# A minibinder for V-type ATP synthase subunit F

The target is subunit F of a V-type ATP synthase from an Acholeplasmataceae bacterium. The binding site spans several strands, the helices beside them and the connecting loops.

Target sequence: MQIEIACIGEREDIILFQGIGITTFVLKDRVDVNQKIDELATSGTKIILVSDIFNEAIAETLERYETKPYPIILSLPLSGVQSEKGLEKIRKDVERAIGINIF

The starting design is an 89-residue minibinder that meets this site with three helices.

Starting sequence: SLSDGKRAAVLLVAGKFVMSFKTQVKKIEEEGASEERKLKLLRRIKLGLEFIEMLASVFDDDDDDDDDEELVEEAKEVLEELRERVLNN

Co-folded model of the target and the binder:
């Protein structure tokens, strides 16, 4: 019924995601991140974006949701999003991922 | 810039979906999977495609030669191909 998309990161600059319809949570404590993921999943959130600095801390939580259709939890390198070097690297990573014309 | 940040966000999401679903599809092809597991993966790929399409609205309107929009469209094409691979497995 409702589609909800959330972003969890350690830096305030993730607020840019609010401009494209994504609810954001700036959290620094690993326990808080895992708890927020469970809360969002329980409330029916479909997609959760999480800063990849939390990868070790959320591994067990990711396993718990892997067999379910929702939420899809994506671990992303969010710290590079606002720099030109970060954007350029992201472009190259996408090109590599899709397997086209890599120079 | 705020526009660059939005572009980066869309590209990050698209690239991550491509890599994640490539890995999951390869695993199914190598190990086999129940029909239930394949159906769940198909639902997740469909959700990823819908989400990327929603985010791609950032590229609307006035830039005919937007290379980032082309990258996103190609990522969507890869996801469609992955969907077909699951269906044919």
């Amino acid at each position: 019924m409702q589609i909800e998309i959330a972003c969890i990161g350690e830096r305030e600059d993730i607020i840019l995601f609010q401009g494209i319809g994504i609810t954001t949570f700036v959290l620094k404590d690993r326990v808080d991140v895992n708890q927020k993921i469970d809360e969002l999943a329980t409330s029916g959130t479909k997609i959760i974006l999480v800063s990849d600095i939390f990868n070790e801390a959320i591994a067990e939580t990711l396993e718990r949701y892997e067999t379910k259709p929702y939420p899809i939890i994506l671990s992303l390198p969010l710290s590079g999003v606002q720099s030109e070097k970060g954007l350029e690297k992201i472009r190259k990573d996408v090109e590599r991922a899709i397997g086209i014309n890599i120079f | 810039s705020l526009s660059d940040g939005k572009r980066a966000a869309v590209l990050l999401v698209a690239g991550k979906f491509v890599m994640s679903f490539k890995t999951q599809v390869k695993k199914i092809e190598e190990e086999g999977a129940s029909e239930e597991r394949k159906l769940k993966l198909l639902r997740r790929i469909k959700l990823g495609l819908e989400f990327i399409e929603m985010l791609a609205s950032v590229f609307d309107d006035d830039d005919d030669d937007d290379d980032d929009e082309e990258l996103v469209e190609e990522a969507k094409e890869v996801l469609e191909e992955l969907r077909e691979r699951v269906l044919n497995n």

All structures and effects described here come from computational predictions of the interface, and none is measured. Each candidate adds mutations to the best design so far and is compared with it. Mutations always refer to the binder.

## Contacts across the three helices

What happens with M19V and M54A? The binder's Met19, in helix 1, rests on target Ala97, and its Met54, in helix 2, rests on target Ile5.

Prediction: The candidate is expected to bind worse and is set aside. Val19 still reaches Ala97, while Ala54 has no lasting target contact. Shortening both side chains may leave the interface less filled, though neither is tested alone.

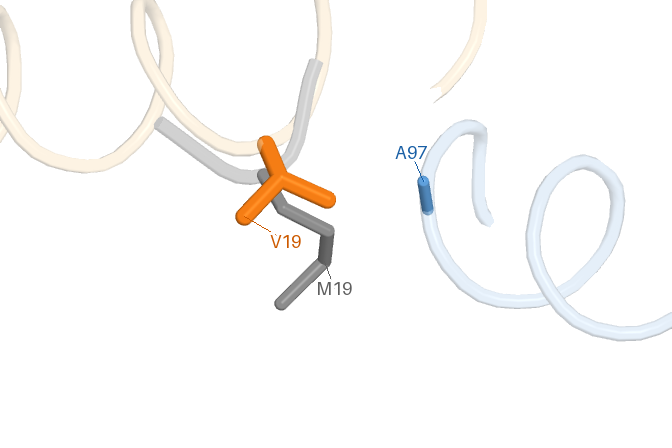
M19V beside target Ala97, with the old side chain gray, the new one orange and target residues blue. In every panel, a dashed line is a polar contact in that particular model; only those that persist from model to model count as bonds in the text.

How do R7K and E74K fare? The binder's Arg7, in helix 1, sits near the like-charged target Arg91, and its Glu74, in helix 3, touches target Ile100.

Prediction: Predicted affinity decreases sharply, and the pair is dropped. The complex cannot be modelled reliably, so contacts offer no explanation.

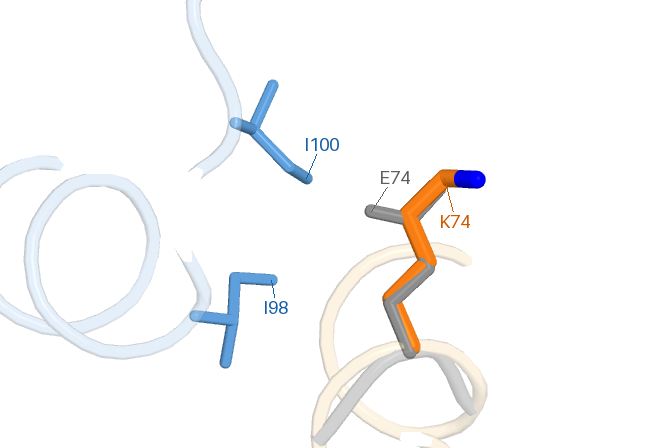
E74K with target Ile98 and Ile100.

What about K6Y and K16I, both in helix 1? The binder's Lys6 lies against target Gly19 and Ile20. Its Lys16 lies along target Leu74 and Leu76 and hydrogen-bonds to the backbone of Ser75.

Prediction: The pair is expected to hurt greatly and is discarded. No dependable binding arrangement emerges. Isoleucine lacks lysine's reach and amino group, but tyrosine's bulk could equally be responsible.

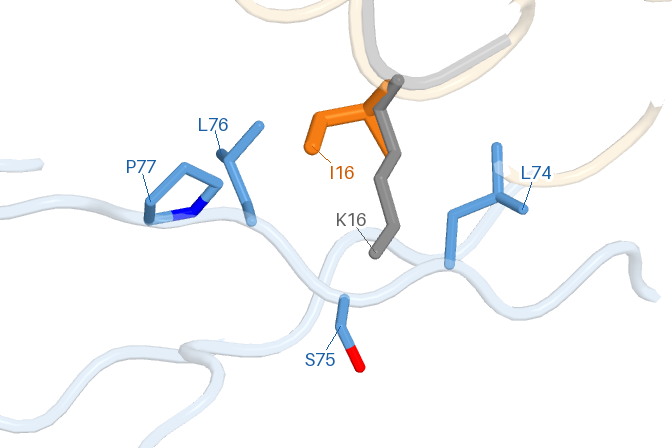
K16I with target Leu74, Ser75, Leu76 and Pro77.

What follows from R44W and L71I? In helix 2, the binder's Arg44 hydrogen-bonds to the backbone of target Lys68 and touches Pro69 and Ile72. In helix 3, its Leu71 meets target Arg91, Val94 and Glu95.

Prediction: Predicted affinity is far lower, and neither mutation is kept. The binder's placement becomes uncertain. A rigid ring may substitute poorly for flexible arginine, or isoleucine's branching may alter the fit of helix 3.

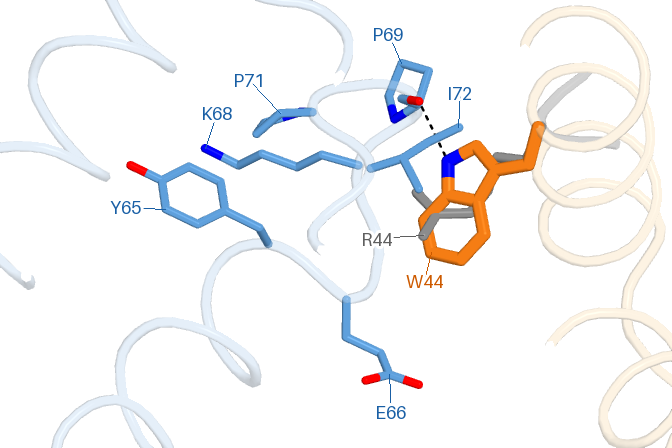
R44W with target Glu66, Lys68, Pro69 and Ile72.

What does L11H do alone? The binder's Leu11, in helix 1, only grazes target Leu87, Ile90, Arg91 and Val94.

Prediction: This candidate is predicted to bind much worse and is set aside. The model finds no reliable placement for it. A polar ring may suit these largely hydrophobic surroundings poorly, or may disturb the binder's own packing.

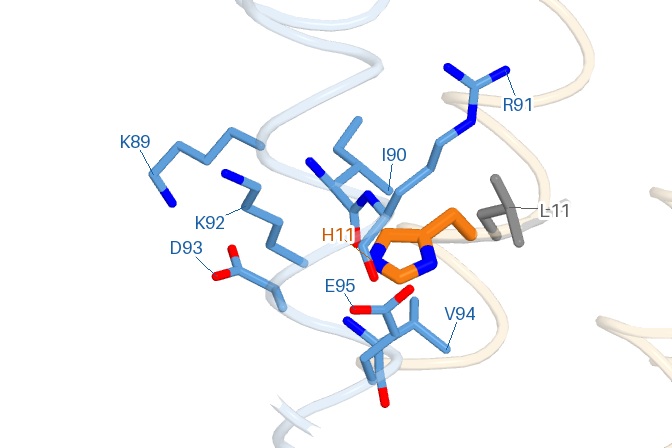
L11H laid onto the earlier design's pose, near target Ile90, Arg91 and Val94.

## Helix 2 and the target's strands

How does the design respond to L47I and M54Q? The binder's Leu47 contacts target Lys46, Ile47 and Ile72, while its Met54 leans on target Ile5.

Prediction: Predicted affinity increases greatly, and both mutations are carried forward. The binder's Ile47 keeps the old partners and adds target Tyr70, while Gln54 only brushes target Ile5, Ile20 and Gly21. Isoleucine may fit this patch better, and glutamine may suit a partly exposed position, but their contributions cannot be separated.

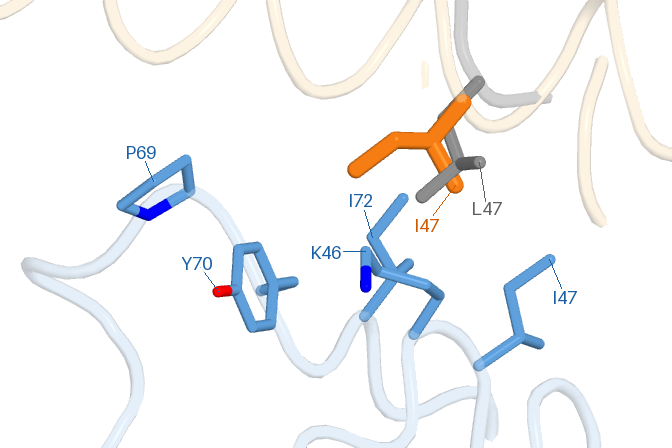
L47I with target Lys46, Ile47, Tyr70 and Ile72.

What is the effect of D4K and F51R? The binder's Asp4, early in helix 1, touches target Leu87. Its Phe51, in helix 2, sits against target Ile5, Ile22 and Ile47.

Prediction: The pair is expected to reduce affinity substantially and is dropped. Lys4 forms a salt bridge with target Glu84, and Arg51 forms one with target Glu4 but loses Ile22. These bridges may not repay the cost of putting a charge among isoleucines.

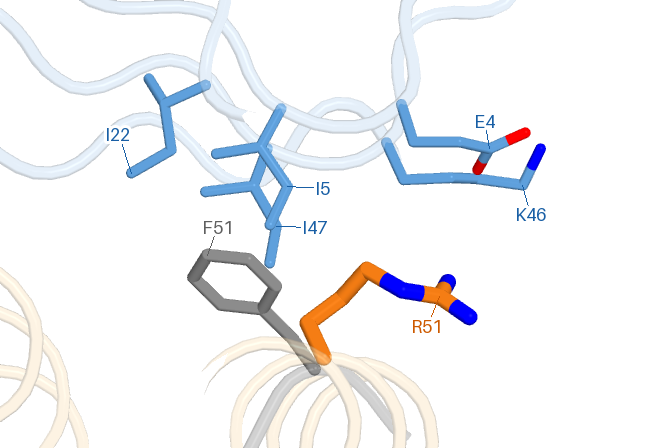
F51R with target Glu4, Ile5, Ile22 and Ile47.

## Around the edges of the site

What does M19R bring? The binder's Met19 still rests on target Ala97.

Prediction: Predicted affinity is about the same, so methionine stays. Arg19 keeps the Ala97 contact and hydrogen-bonds to the backbone of target Asp93. The new bond may merely replace bonds to water.

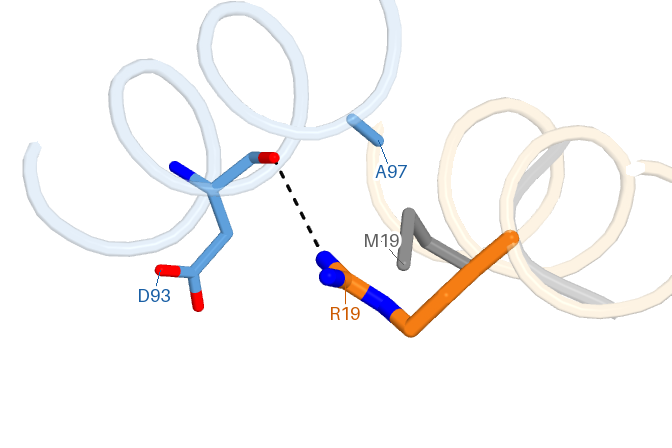
M19R with target Asp93 and Ala97.

How do A8D and K40A compare? The binder's Ala8, in helix 1, touches target Val81 and Leu87. Its Lys40, in helix 2, hydrogen-bonds to the backbone of target Glu66 and lies along Thr67, Lys68 and Pro69.

Prediction: Predicted affinity is lower, and the pair is not retained. Asp8 touches only target Leu87, and Ala40 only target Lys68. Placing a charge beside hydrophobic residues may be costly, as may alanine's reduced coverage of the loop.

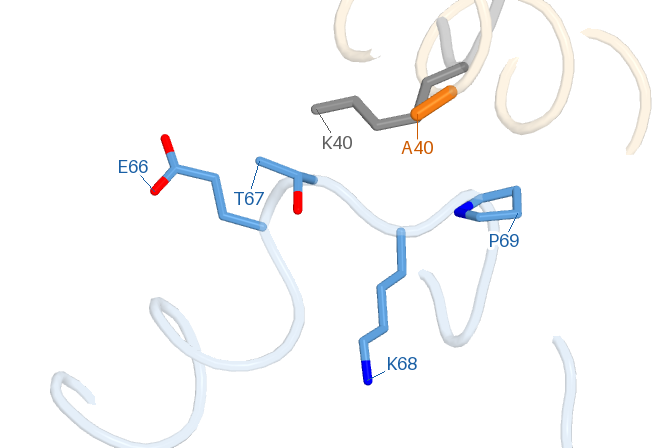
K40A with target Glu66, Thr67, Lys68 and Pro69.

What comes of K6L and D68N? The binder's Lys6 touches target Gly19 and Ile20, and its Asp68, in helix 3, forms a salt bridge with target Arg91.

Prediction: Together they are expected to hurt, and both are discarded. Leu6 meets target Leu16 and Ile20, while Asn68 holds Arg91 through a hydrogen bond. Losing the charge pairing is a plausible cost, although removing lysine may also matter.

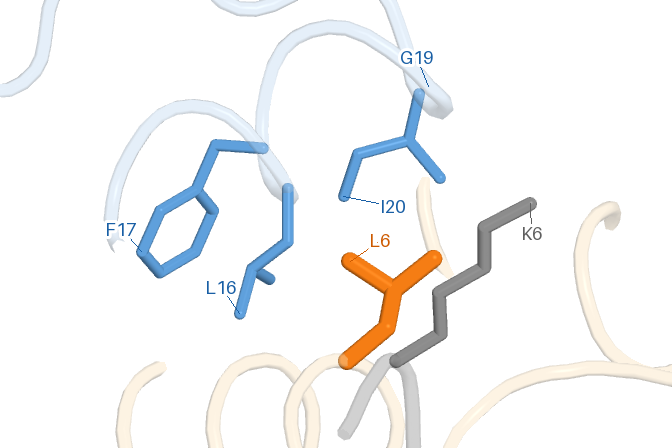
K6L with target Leu16, Gly19 and Ile20.

## Helix 1 and the loop contacts

What happens with A8G and L12Q? The binder's Ala8 meets target Val81 and Leu87, and its Leu12 nestles against target Leu76, Pro77 and Ile90.

Prediction: The candidate is predicted to bind worse and is set aside. Gly8 makes only faint contact. Gln12 hydrogen-bonds to the backbone of target Pro77 and keeps Ile90 but loses Leu76. This nonpolar patch probably prefers leucine to an amide, though glycine could contribute.

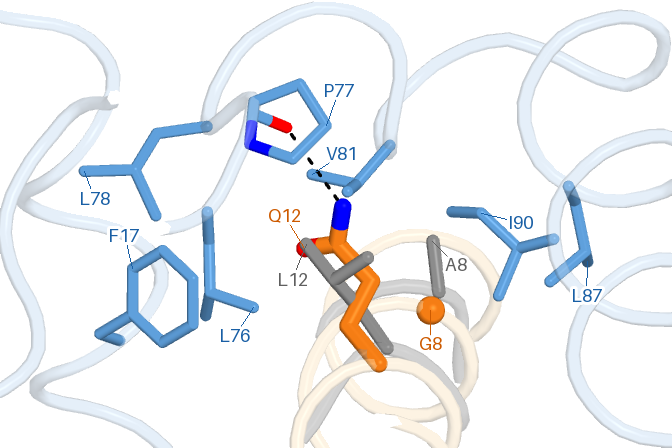
L12Q and A8G with target Leu76, Pro77, Val81, Leu87 and Ile90.

How does D4T fare? The binder's Asp4 contacts target Leu87.

Prediction: Predicted affinity is essentially unchanged, so aspartate remains. Thr4 additionally touches target Gln82, Ser83 and Glu84, hydrogen-bonding to the last. Contacts at this probably exposed helix end seem to add little.

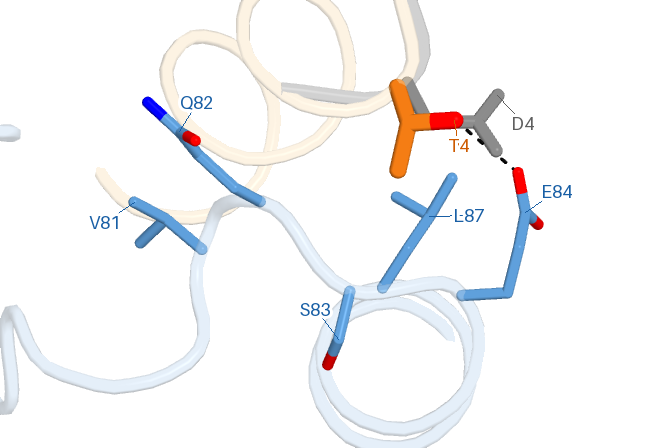
D4T with target Gln82, Ser83, Glu84 and Leu87.

What about K40V and D64P? The binder's Lys40 bonds to the backbone of target Glu66 and runs along Thr67 to Pro69. Its Asp64 lies in a loop with no persistent target contact.

Prediction: The pair is expected to enhance affinity and joins the best design so far. Val40 touches only target Thr67, and Pro64 remains off the interface. The contacts do not explain the gain, though proline might stiffen the binder's loop.

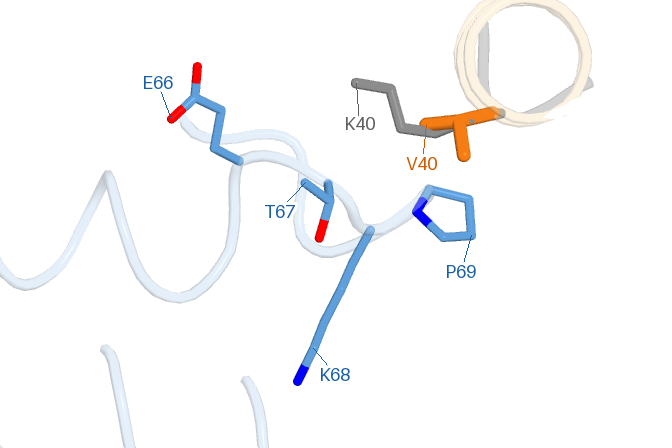
K40V with target Glu66, Thr67, Lys68 and Pro69.

What do A8G and S20K do together? In helix 1, the binder's Ala8 now touches only target Leu87, and its Ser20 skims target Leu74.

Prediction: Predicted affinity holds about level, and neither is kept. Gly8 has little contact. Lys20 forms a salt bridge with target Glu66, lies on Ile72 and Leu74, and hydrogen-bonds to the backbone of Ile73. The mutations might offset each other, or both might matter little.

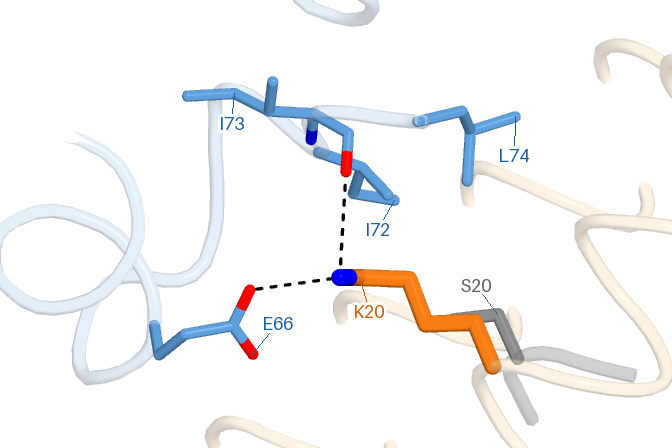
S20K with target Glu66, Ile72, Ile73 and Leu74.

What is the effect of A9L? The binder's Ala9, in helix 1, faces target Phe17.

Prediction: Predicted affinity is higher, and the mutation is carried forward. Leu9 keeps target Phe17 and reaches Leu49, probably filling hydrophobic space that alanine leaves open. The gain comes even though the binder's Lys16 loses its backbone bond to target Ser75.

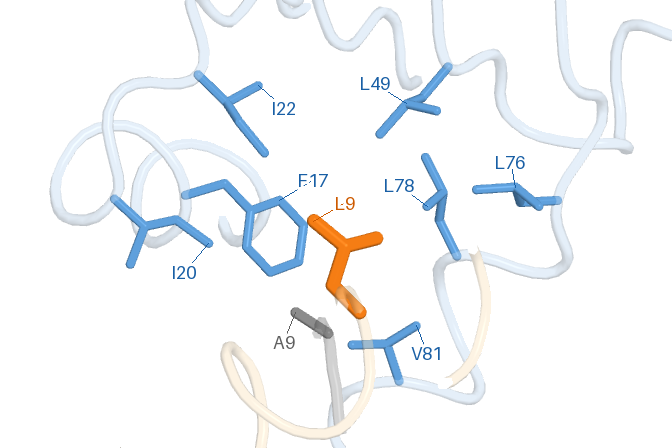
A9L with target Phe17, Ile20, Leu49 and Leu76.

How does K6D affect the design? The binder's Lys6 now lies across target Leu16 and Ile20.

Prediction: Predicted affinity decreases, so lysine stays. Asp6 touches only target Ile20. Lysine's long carbon chain may cover the surface while holding its charge clear, which short, acidic aspartate cannot do.

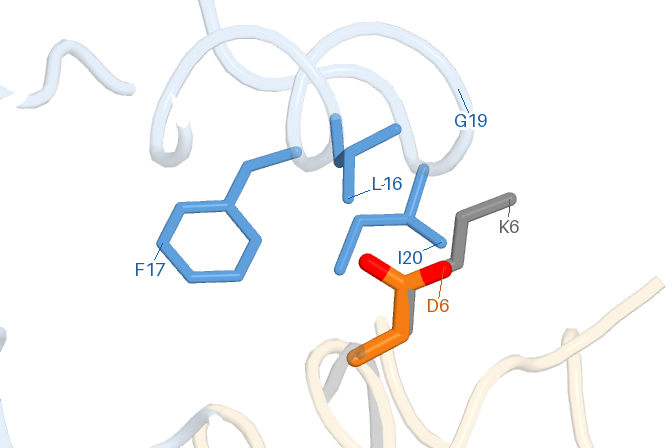
K6D with target Leu16, Gly19 and Ile20.

## What this target wants from a binder

The best design overall carries A9L, K40V, L47I, M54Q and D64P. It is predicted to bind far better than the starting design, with a confidently modelled interface.

Final sequence: SLSDGKRALVLLVAGKFVMSFKTQVKKIEEEGASEERKLVLLRRIKIGLEFIEQLASVFDDDDPDDDDEELVEEAKEVLEELRERVLNN

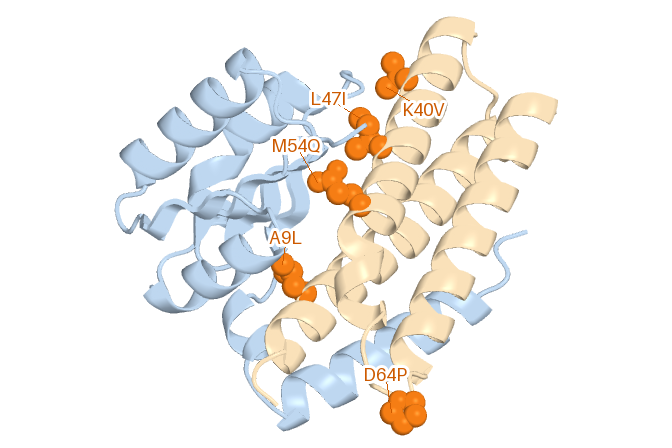
The final complex, with the target pale blue, the binder pale orange and side chains that differ from the start as orange spheres.

The predictions favor a hydrophobic center. In binder helix 1, Leu9 reaches target Phe17 and Leu49, and Leu12 covers target Leu76, Pro77 and Ile90. In helix 2, Ile47 and Phe51 cover the isoleucines of the target's strands. In helix 3, Leu71 rests on the target helix around Val94.

Around this center, the predictions favor keeping the binder's long Lys6, Lys16 and Arg44, along with Asp68 opposite target Arg91. Ile47 with Gln54, and Val40 with Pro64, are supported only as pairs. The clearest evidence comes from single mutations, which favor leucine at binder positions 9 and 11 and lysine over aspartate at 6.

The predictions argue against histidine at binder position 11 and, less directly, against polar or charged replacements at 8, 12 and 51. Extra hydrogen bonds from positions 4 and 19 bring no predicted gain, so a close nonpolar fit appears more valuable than added polar contacts at the rim.